# Tuning a nanobody against an Alistipes DUF4251 protein

The target was a DUF4251 domain-containing protein from Alistipes.

Target sequence: MKRFLLSLFALCGAVAAATAQEEPLKLPEPEFIGQTLAVLPDDTTEQLVQESLTPRHRSSTGQKLFGIGRDHIEEMTLNGTQARNRFRKDDGIAFIVRVPDNGIDPMSVISVFRFKVKKKKRVAEYASVGTFGDRQRNTLERQPFTSRRFGVSSYLIVLRDVEPGEYGITVDALGSLNVSTFGVDE

Starting nanobody, numbered sequentially along the chain: QVQLVESGGRLVQTGGSLRLSCAASGDTDMLYYVGWFRQAPGKEREFVAAINLIFGKTYYADSVAGRFTISRDNAKNTVALQMNSLKPEDTAIYYCAASSRYGSPLEMDYWGQGTQVTVSS

The two are predicted to dock like this:
């Protein structure tokens, strides 16, 4: 609920500056674990669309150097090249993320990562197997964020040094096929 | 820990202008709001103005709206309060304050020492 009853002062004074509210604004937590709300400049929220990742295993002969490199790549893909929810690079970008327990280190529970955009899809590599059988996990292109506890079971996160691109937010390891998506524009 | 240091308080005549400054140091990366409160003798401390550090949205008490402007300089970790059209009722100690809790610019966690503003008739 908005506190726009104070908009009547704008009629009396024609002043451009916003009038402060005495009561705290209460932002909601997401309804379910794994959901994400974007925090907007007008003190409202917007739920991010969740999309279903499709796992894909492929050979990567073009990534080898002198016969050494990664033979097999595990990827997650989404159809389409752009998320529905979009934000500008320069406007500040913040989310409320519902987690199972906000007493656990948010860096171990929340991942924010960037997709590579291909012809008709967004692609994230998350594991690979090298020529010698070594397996690398958590090879996602991660996006830095700060975090603090929010409400009963959430974190407020703020992105740092974000570049234009397509992004995903997951709670838990990539065992879940659901991802909250967003795009960042110039 | 966050430390806040105010400057710029002085004596001015009714109708004059004054610029206050607040310098923040310490663990400032987790601050969500910085603002100004004031306390006149014999009165309770009251909200004046605040700024949301994520989005830059500003907030003003009704008594100062249109006369005061809050702004920030991210490069210097400072927040300023430009006070115009000053009235004797603006006489108070002005405190810089900051919050690391999101959702209310009125609930502050850190406070400066205060700077005296006196507006003469």
């Amino acid at each position: 609920m908005k506190r726009f009853l104070l908009s009547l002062f704008a009629l009396c004074g024609a002043v451009a500056a916003a009038t402060a509210q005495e009561e705290p604004l209460k932002l909601p937590e997401p309804e379910f674990i794994g959901q994400t709300l974007a925090v907007l400049p007008d003190d409202t929220t917007e739920q991010l669309v969740q999309e279903s990742l499709t796992p894909r295993h492929r050979s990567s002969t073009g990534q080898k150097l002198f016969g050494i490199g990664r033979d097999h790549i595990e990827e997650m893909t989404l159809n389409g090249t752009q998320a529905r929810n979009r934000f500008r690079k320069d406007d500040g970008i913040a989310f409320i993320v519902r987690v199972p327990d906000n007493g656990i280190d948010p860096m171990s529970v929340i991942s924010v990562f960037r997709f590579k955009v291909k012809k008709k899809k967004r692609v994230a590599e998350y594991a690979s197997v090298g020529t010698f059988g070594d397996r690398q996990r958590n090879t996602l292109e991660r996006q830095p964020f700060t975090s603090r506890r929010f409400g009963v079971s959430s974190y407020l996160i703020v992105l740092r040094d974000v570049e234009p691109g397509e992004y995903g937010i997951t709670v838990d390891a990539l065992g879940s096929l659901n991802v909250s998506t967003f795009g960042v524009d110039e | 820990q966050v430390q806040l240091v105010e400057s710029g308080g002085r004596l001015v005549q009714t109708g004059g202008s004054l610029r206050l400054s607040c310098a923040a140091s310490g663990d400032t990366d987790m601050l969500y709001y910085v603002g100004w409160f004031r306390q006149a003798p014999g009165k309770e401390r009251e909200f004046v103005a605040a700024i949301n550090l994520i989005f830059g949205k500003t907030y003003y008490a009704d008594s100062v709206a249109g006369r005061f402007t809050i702004s920030r300089d991210n490069a210097k970790n400072t927040v300023a309060l430009q006070m115009n059209s000053l009235k004797p009722e603006d006489t108070a100690i002005y405190y810089c304050a900051a919050s690391s809790r999101y959702g209310s610019p009125l609930e502050m966690d850190y406070w400066g020492q205060g700077t005296q503003v006196t507006v003469s008739s």

Every structure and outcome described here was computed rather than measured.

## The CDR3 loop and the CDR2 tip

The first step combined S100W and L106N in the binder's CDR3 loop. Once both were in the sequence, predicted affinity was far lower. Ser100 had only grazed the target's Arg148, and Leu106 had no consistent partner. Tryptophan may have been too bulky for the serine's place, but the variant could not be placed reliably on the target, so the cause stayed uncertain.

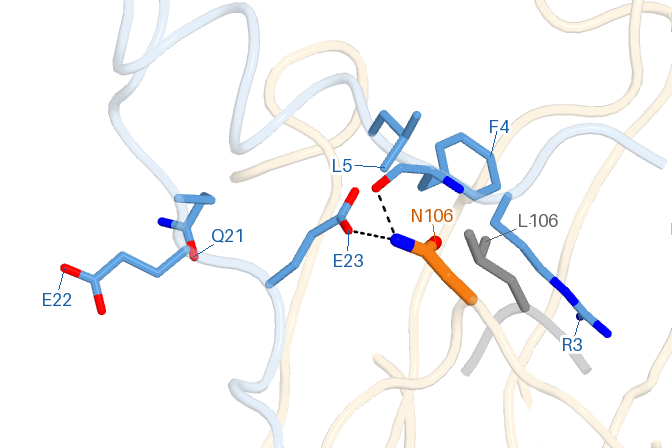
L106N near the target's Gln21, Glu22 and Glu23, with the old side chain gray, the new one orange and target residues blue. Here and below, any dashes link polar atoms that lie close in one sampled model; the discussion ignores those that don't recur across predictions.

If the next pair, F55G and S100T, were made, binding would probably be severely compromised. Phe55, at the tip of CDR2, had rested against the target's Val39, Leu40, Pro41 and Gly92. Glycine has no side chain to cover that largely nonpolar patch, a plausible reason why no dependable complex emerged, although the threonine may have contributed.

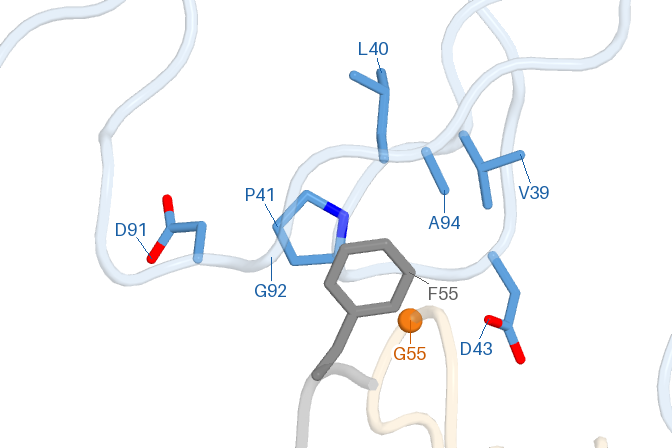
F55G beside the target's Val39, Leu40, Pro41 and Gly92.

There was reason to expect that F55I, S104D and L106A together made binding much weaker. Isoleucine kept position 55 hydrophobic, but its branched shape may not substitute for a flat ring. Aspartate also put a charge where the binder's Ser104 had met the target's Pro24. No clear binding mode remained to distinguish these explanations.

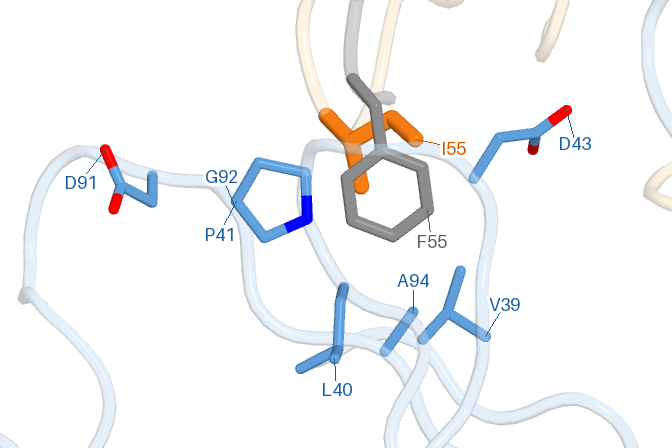
F55I with the target's Val39, Leu40, Pro41 and Gly92.

Against the target, V34M, R101G and G103D made for a worse predicted binder. Of the replaced residues, only Gly103 had a steady contact, a hydrogen bond between its backbone and that of the target's Leu25. Adding one glycine and removing another could have changed how CDR3 bent, though the variant's position was too uncertain to tell.

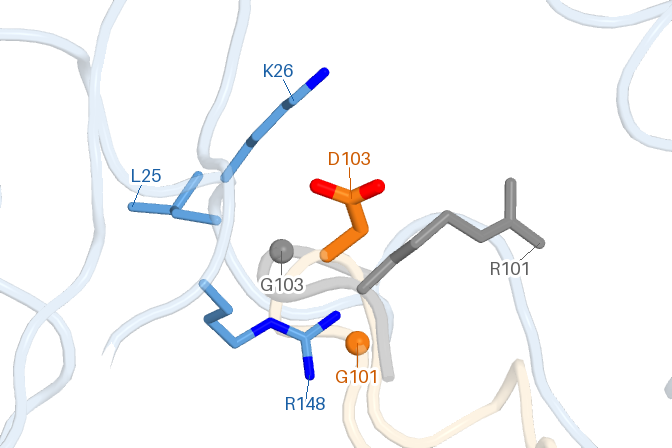
G103D and R101G with the target's Leu25, Lys26 and Arg148.

Next came S100R with Y102R: a probable large impairment. The binder's Tyr102 had lain against the target's Leu27, Val39 and Leu156. Such hydrophobic surroundings generally suit an aromatic ring better than a charge, and the arginine at 100 may also have been repelled by the target's Arg148. The variant found no convincing fit, and the starting nanobody remained the current lead.

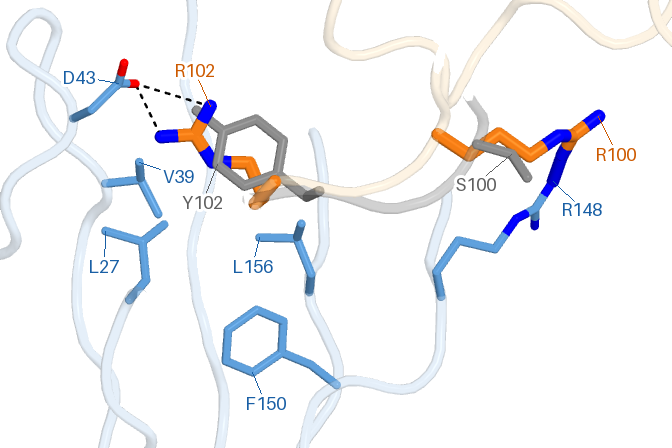
Y102R and S100R among the target's Leu27, Val39, Arg148 and Leu156.

## Around the target's Arg148 and Leu25

Once M30L and S104G were in the sequence, predicted affinity was far higher, and this design became the current lead. In CDR1, Leu30 leaned on the target's Arg148 as methionine had. Gly104 gave up serine's contact with the target's Pro24 and only brushed Leu25, but the nanobody shifted and its Tyr102 gained packing against Leu25. Glycine's flexibility may have let CDR3 settle better, though neither replacement was tested alone.

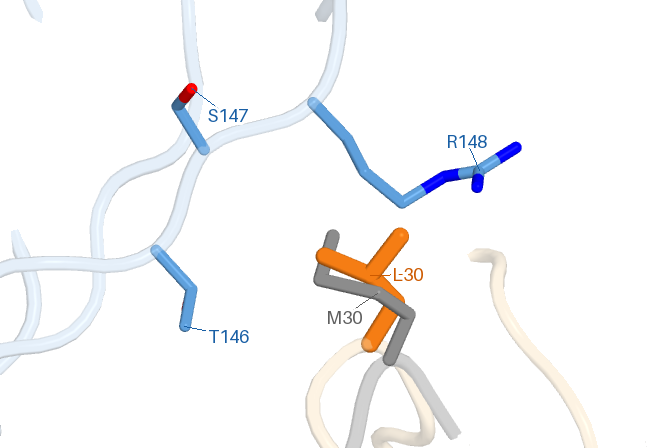
M30L beside the target's Thr146, Ser147 and Arg148.

If S100L and P105V were added, binding would probably be badly compromised. In the current lead, the backbone of Ser100 hydrogen-bonded to the target's Arg148, whereas leucine simply lay against that residue. Position 105 had no steady contact before or after. The binder moved, and the target's Leu25 lost both the Tyr102 packing and the Gly103 backbone bond, suggesting that replacements flanking a contact can disturb it indirectly.

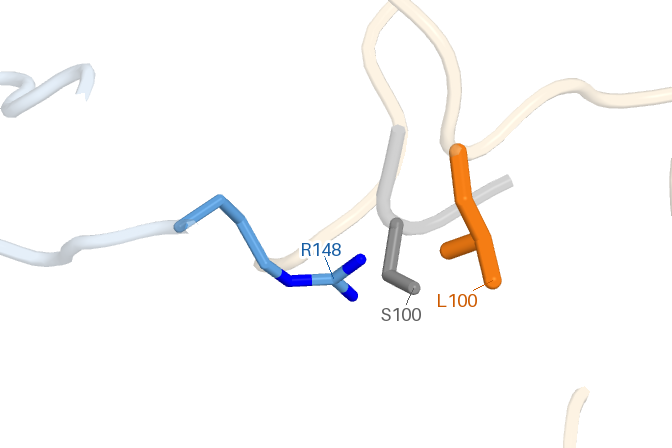
S100L next to the target's Arg148.

For Y102D, G103F and L106S, there was reason to expect much weaker binding. Asp102 left the target's Leu25, Leu27, Val39 and Leu156 for Lys26. Phe103 met the target's Pro24 but lacked the backbone bond to Leu25, and Ser106 lost leucine's contact with the target's Gln21. As the binder shifted, its Tyr32 and Ile54 also parted from the target's Arg148 and Ala94, respectively. Taking the ring out of its hydrophobic site was a likely contributor.

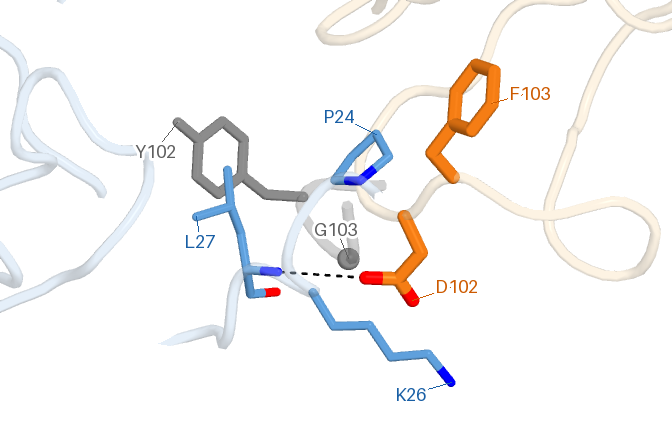
Y102D and G103F near the target's Pro24, Lys26 and Leu27, with the old binder laid onto the new pose.

Y32L and G103K made for a better predicted binder, which became the current lead. Leu32 kept tyrosine's contacts with the target's Arg148 and Leu156, and Lys103 kept the backbone bond to Leu25, showing that this bond did not require glycine.

The differences appeared nearby. The target's Arg148 gained hydrogen bonds with the backbones of the binder's Asp29 and Leu30, while losing its Leu30 packing and its bond to Ser100. The binder's Tyr102 also gained a hydrogen bond to the target's Asp43. A smaller residue at 32 may have let CDR1 rearrange around the arginine, but the credit belonged to the pair.

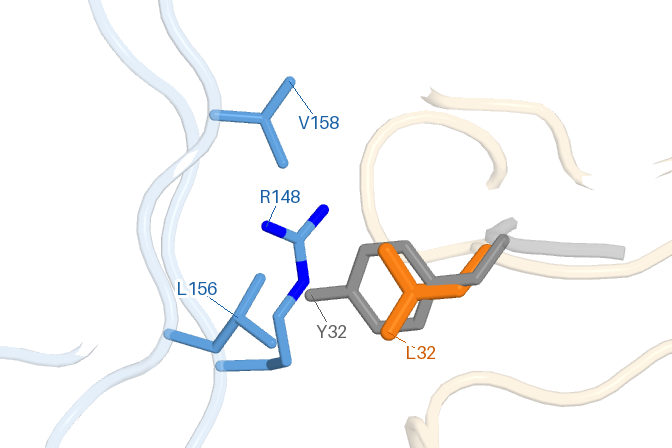
Y32L with the target's Arg148, Leu156 and Val158.

## Around the target's Asp43 and the interface rim

Then came Y33S with L106M: a probable major impairment. The binder's Tyr33 had only skimmed the target's Leu25 and Asp43, while Leu106 had rested on the target's Glu22. These modest contacts did not explain why the variant lacked a reliable placement. Tyr33 may have helped support the binder's own loops.

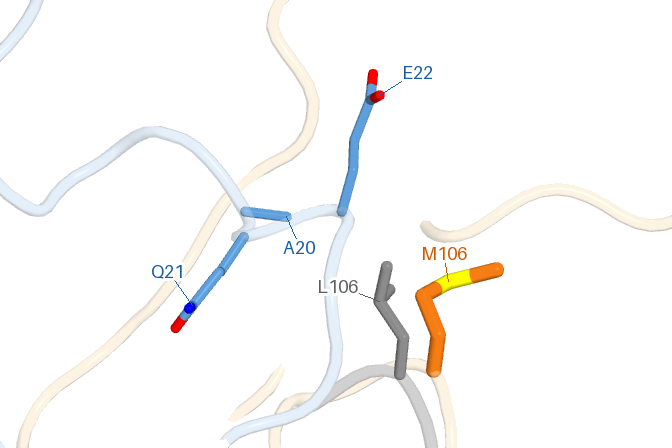
L106M near the target's Ala20, Gln21 and Glu22, overlaid on the earlier design's pose.

Once Y33N, K57E and Y102L were in the sequence, expected affinity fell sharply, and no trustworthy complex formed. Leucine could not supply Tyr102's hydrogen bond to the target's Asp43 and might cover less of the hydrophobic site. The binder's Lys57, originally salt-bridged to Asp43, by now only grazed the target's Ala17 and Pro41, but a glutamate there might still have been repelled by that aspartate.

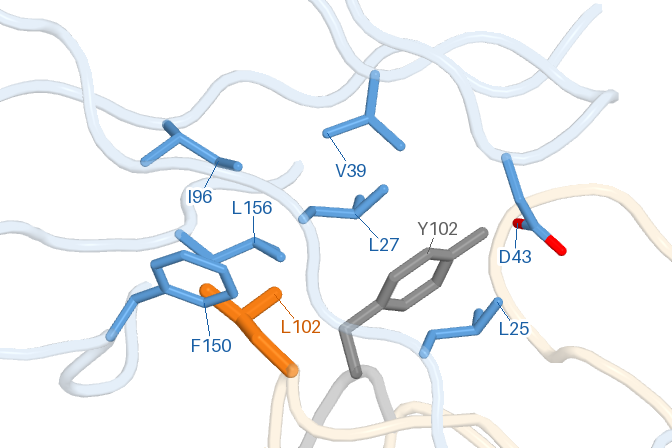
Y102L among the target's Leu25, Leu27, Val39, Asp43 and Leu156, overlaid on the earlier design's pose.

If Y59W and G104N were made, binding would probably suffer greatly. The binder's Tyr59 had lightly touched the target's Ala18, Thr19, Ala20 and Asp43, and Gly104 had just reached the target's Leu25. Such faint contacts said little about why the binding mode became uncertain. The larger ring may have crowded the rim, or CDR3 may have relied on glycine's flexibility.

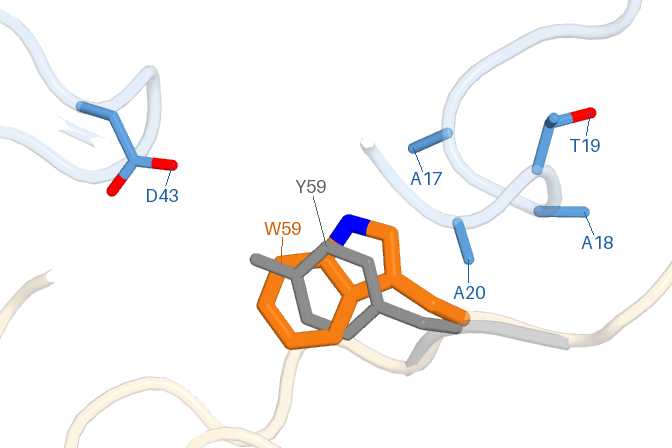
Y59W near the target's Ala18, Thr19, Ala20 and Asp43, overlaid on the earlier design's pose.

## The target's strands and its Glu22 to Leu25 loop

There was reason to expect that L32K, T58V and S100E made binding far weaker. The binder's Thr58 and Ser100 had been marginal contacts, but Leu32 had sat against the target's Arg148 and Leu156. Lysine there would bring a positive charge next to both an arginine and a hydrophobic side chain. That mismatch was a reasonable suspect, though there was no dependable structure to confirm it.

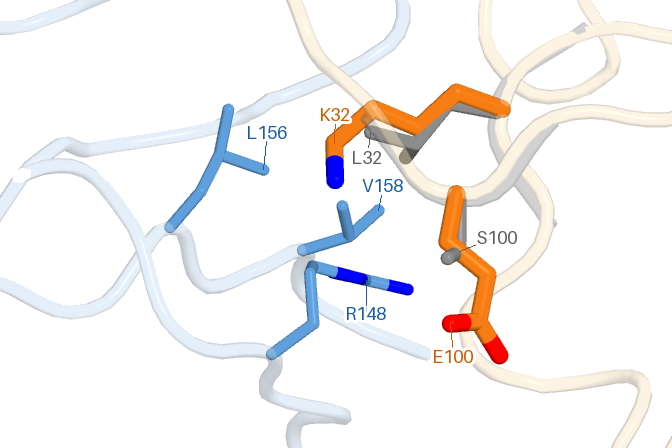
L32K and S100E with the target's Arg148, Leu156 and Val158, overlaid on the earlier design's pose.

Against the target, L30M and K103L made for an essentially unchanged binder in the prediction, and the pair was not carried forward. Met30 kept the backbone hydrogen bond to the target's Arg148 and added some packing against it. Leu103 preserved the backbone bond to the target's Leu25. Both positions worked through their main chains, which may explain their tolerance of these replacements.

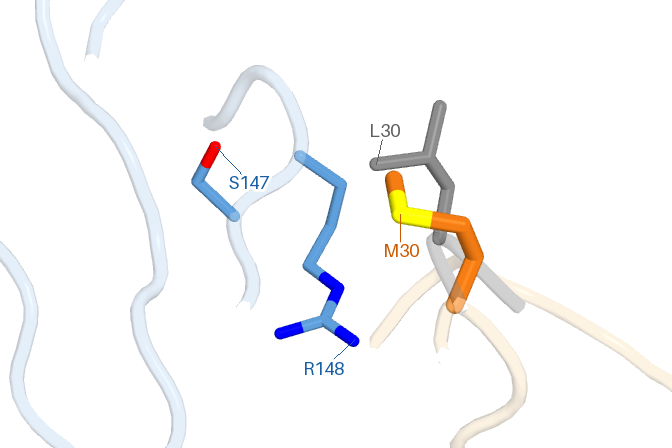
L30M beside the target's Ser147 and Arg148.

Next was R101E with K103L: a probable steep loss, with no clear binding mode. Because Leu103 had just been tolerated, suspicion fell on the charge reversal at 101. The binder's Arg101 had no steady target partner, so direct contacts offered no explanation. It may have mattered for loop shape or overall charge.

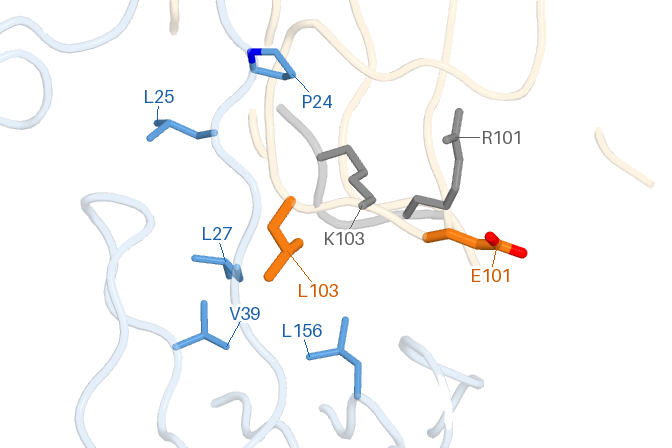
K103L and R101E with the target's Pro24, Leu25 and Leu27.

Once L31G and F55L were in the sequence, predicted affinity was much lower, and the variant could not be positioned with confidence. The binder's Leu31 had only brushed the target's Arg148, while Phe55 still covered the target's Val39, Leu40, Pro41 and Gly92. Leucine, like isoleucine earlier, may have been a poor substitute for the ring, although glycine could also have loosened CDR1.

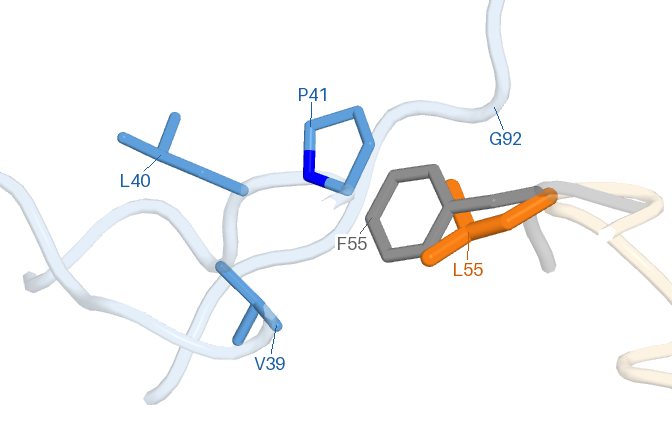
F55L against the target's Val39, Leu40, Pro41 and Gly92, overlaid on the earlier design's pose.

If S100D, K103L and E107Y were made, binding would probably be improved, so this design became the current lead. Where Glu107 had rested on the target's Pro24, tyrosine lay along Glu22, Glu23 and Pro24 and hydrogen-bonded to the backbone of Glu22. The binder's Leu103 added packing on Pro24 while keeping its backbone bond to Leu25.

Trading a negative charge for a ring beside the target's glutamates plausibly helped, though that replacement was never isolated. Despite its complementary charge, Asp100 only grazed the target's Arg148, as serine had.

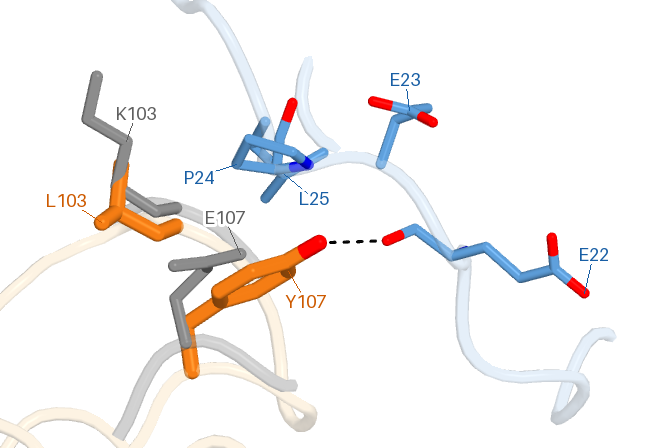
E107Y and K103L along the target's Glu22, Glu23, Pro24 and Leu25.

## The whole interface

The best design overall carried M30L, Y32L, S100D, G103L, S104G and E107Y relative to the start. It was predicted to bind far better than the starting nanobody, with a confidently modelled interface.

Final sequence: QVQLVESGGRLVQTGGSLRLSCAASGDTDLLLYVGWFRQAPGKEREFVAAINLIFGKTYYADSVAGRFTISRDNAKNTVALQMNSLKPEDTAIYYCAASDRYLGPLYMDYWGQGTQVTVSS

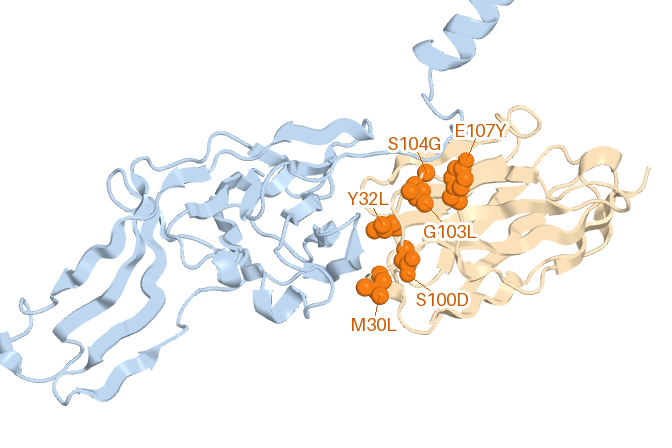
The final complex, with the target pale blue, the binder pale orange and side chains that differ from the start as orange spheres.

The predictions favored a hydrophobic center built on aromatic rings. The binder's Tyr102 covered the target's Leu25, Leu27, Val39 and Leu156 while hydrogen-bonding to Asp43. Its Phe55 covered the target's Val39, Leu40, Pro41 and Gly92, and the neighboring Ile54 met the target's Gly92, Ala94 and Val158. Every variant that replaced either ring fared far worse, even with another hydrophobic residue, though each carried other replacements too.

Around that center, the favored designs relied on backbone hydrogen bonds, from binder positions 29 and 30 to the target's Arg148 and from 103 to the target's Leu25. The best also had a salt bridge from Asp29 to the target's Arg160. It combined leucines at 32 and 103 for packing, a flexible glycine at 104 and a tyrosine at 107 along the target's acidic loop.

The predictions argued against charges at binder positions 32 and 102, and against anything larger than serine or aspartate at 100. They also favored keeping the binder's Tyr33, Tyr59, Arg101 and Leu106, modest or absent as their contacts were. Since all replacements came in combinations, these were tendencies, and the clearest was to preserve the rings at 55 and 102 along with the loops that present them.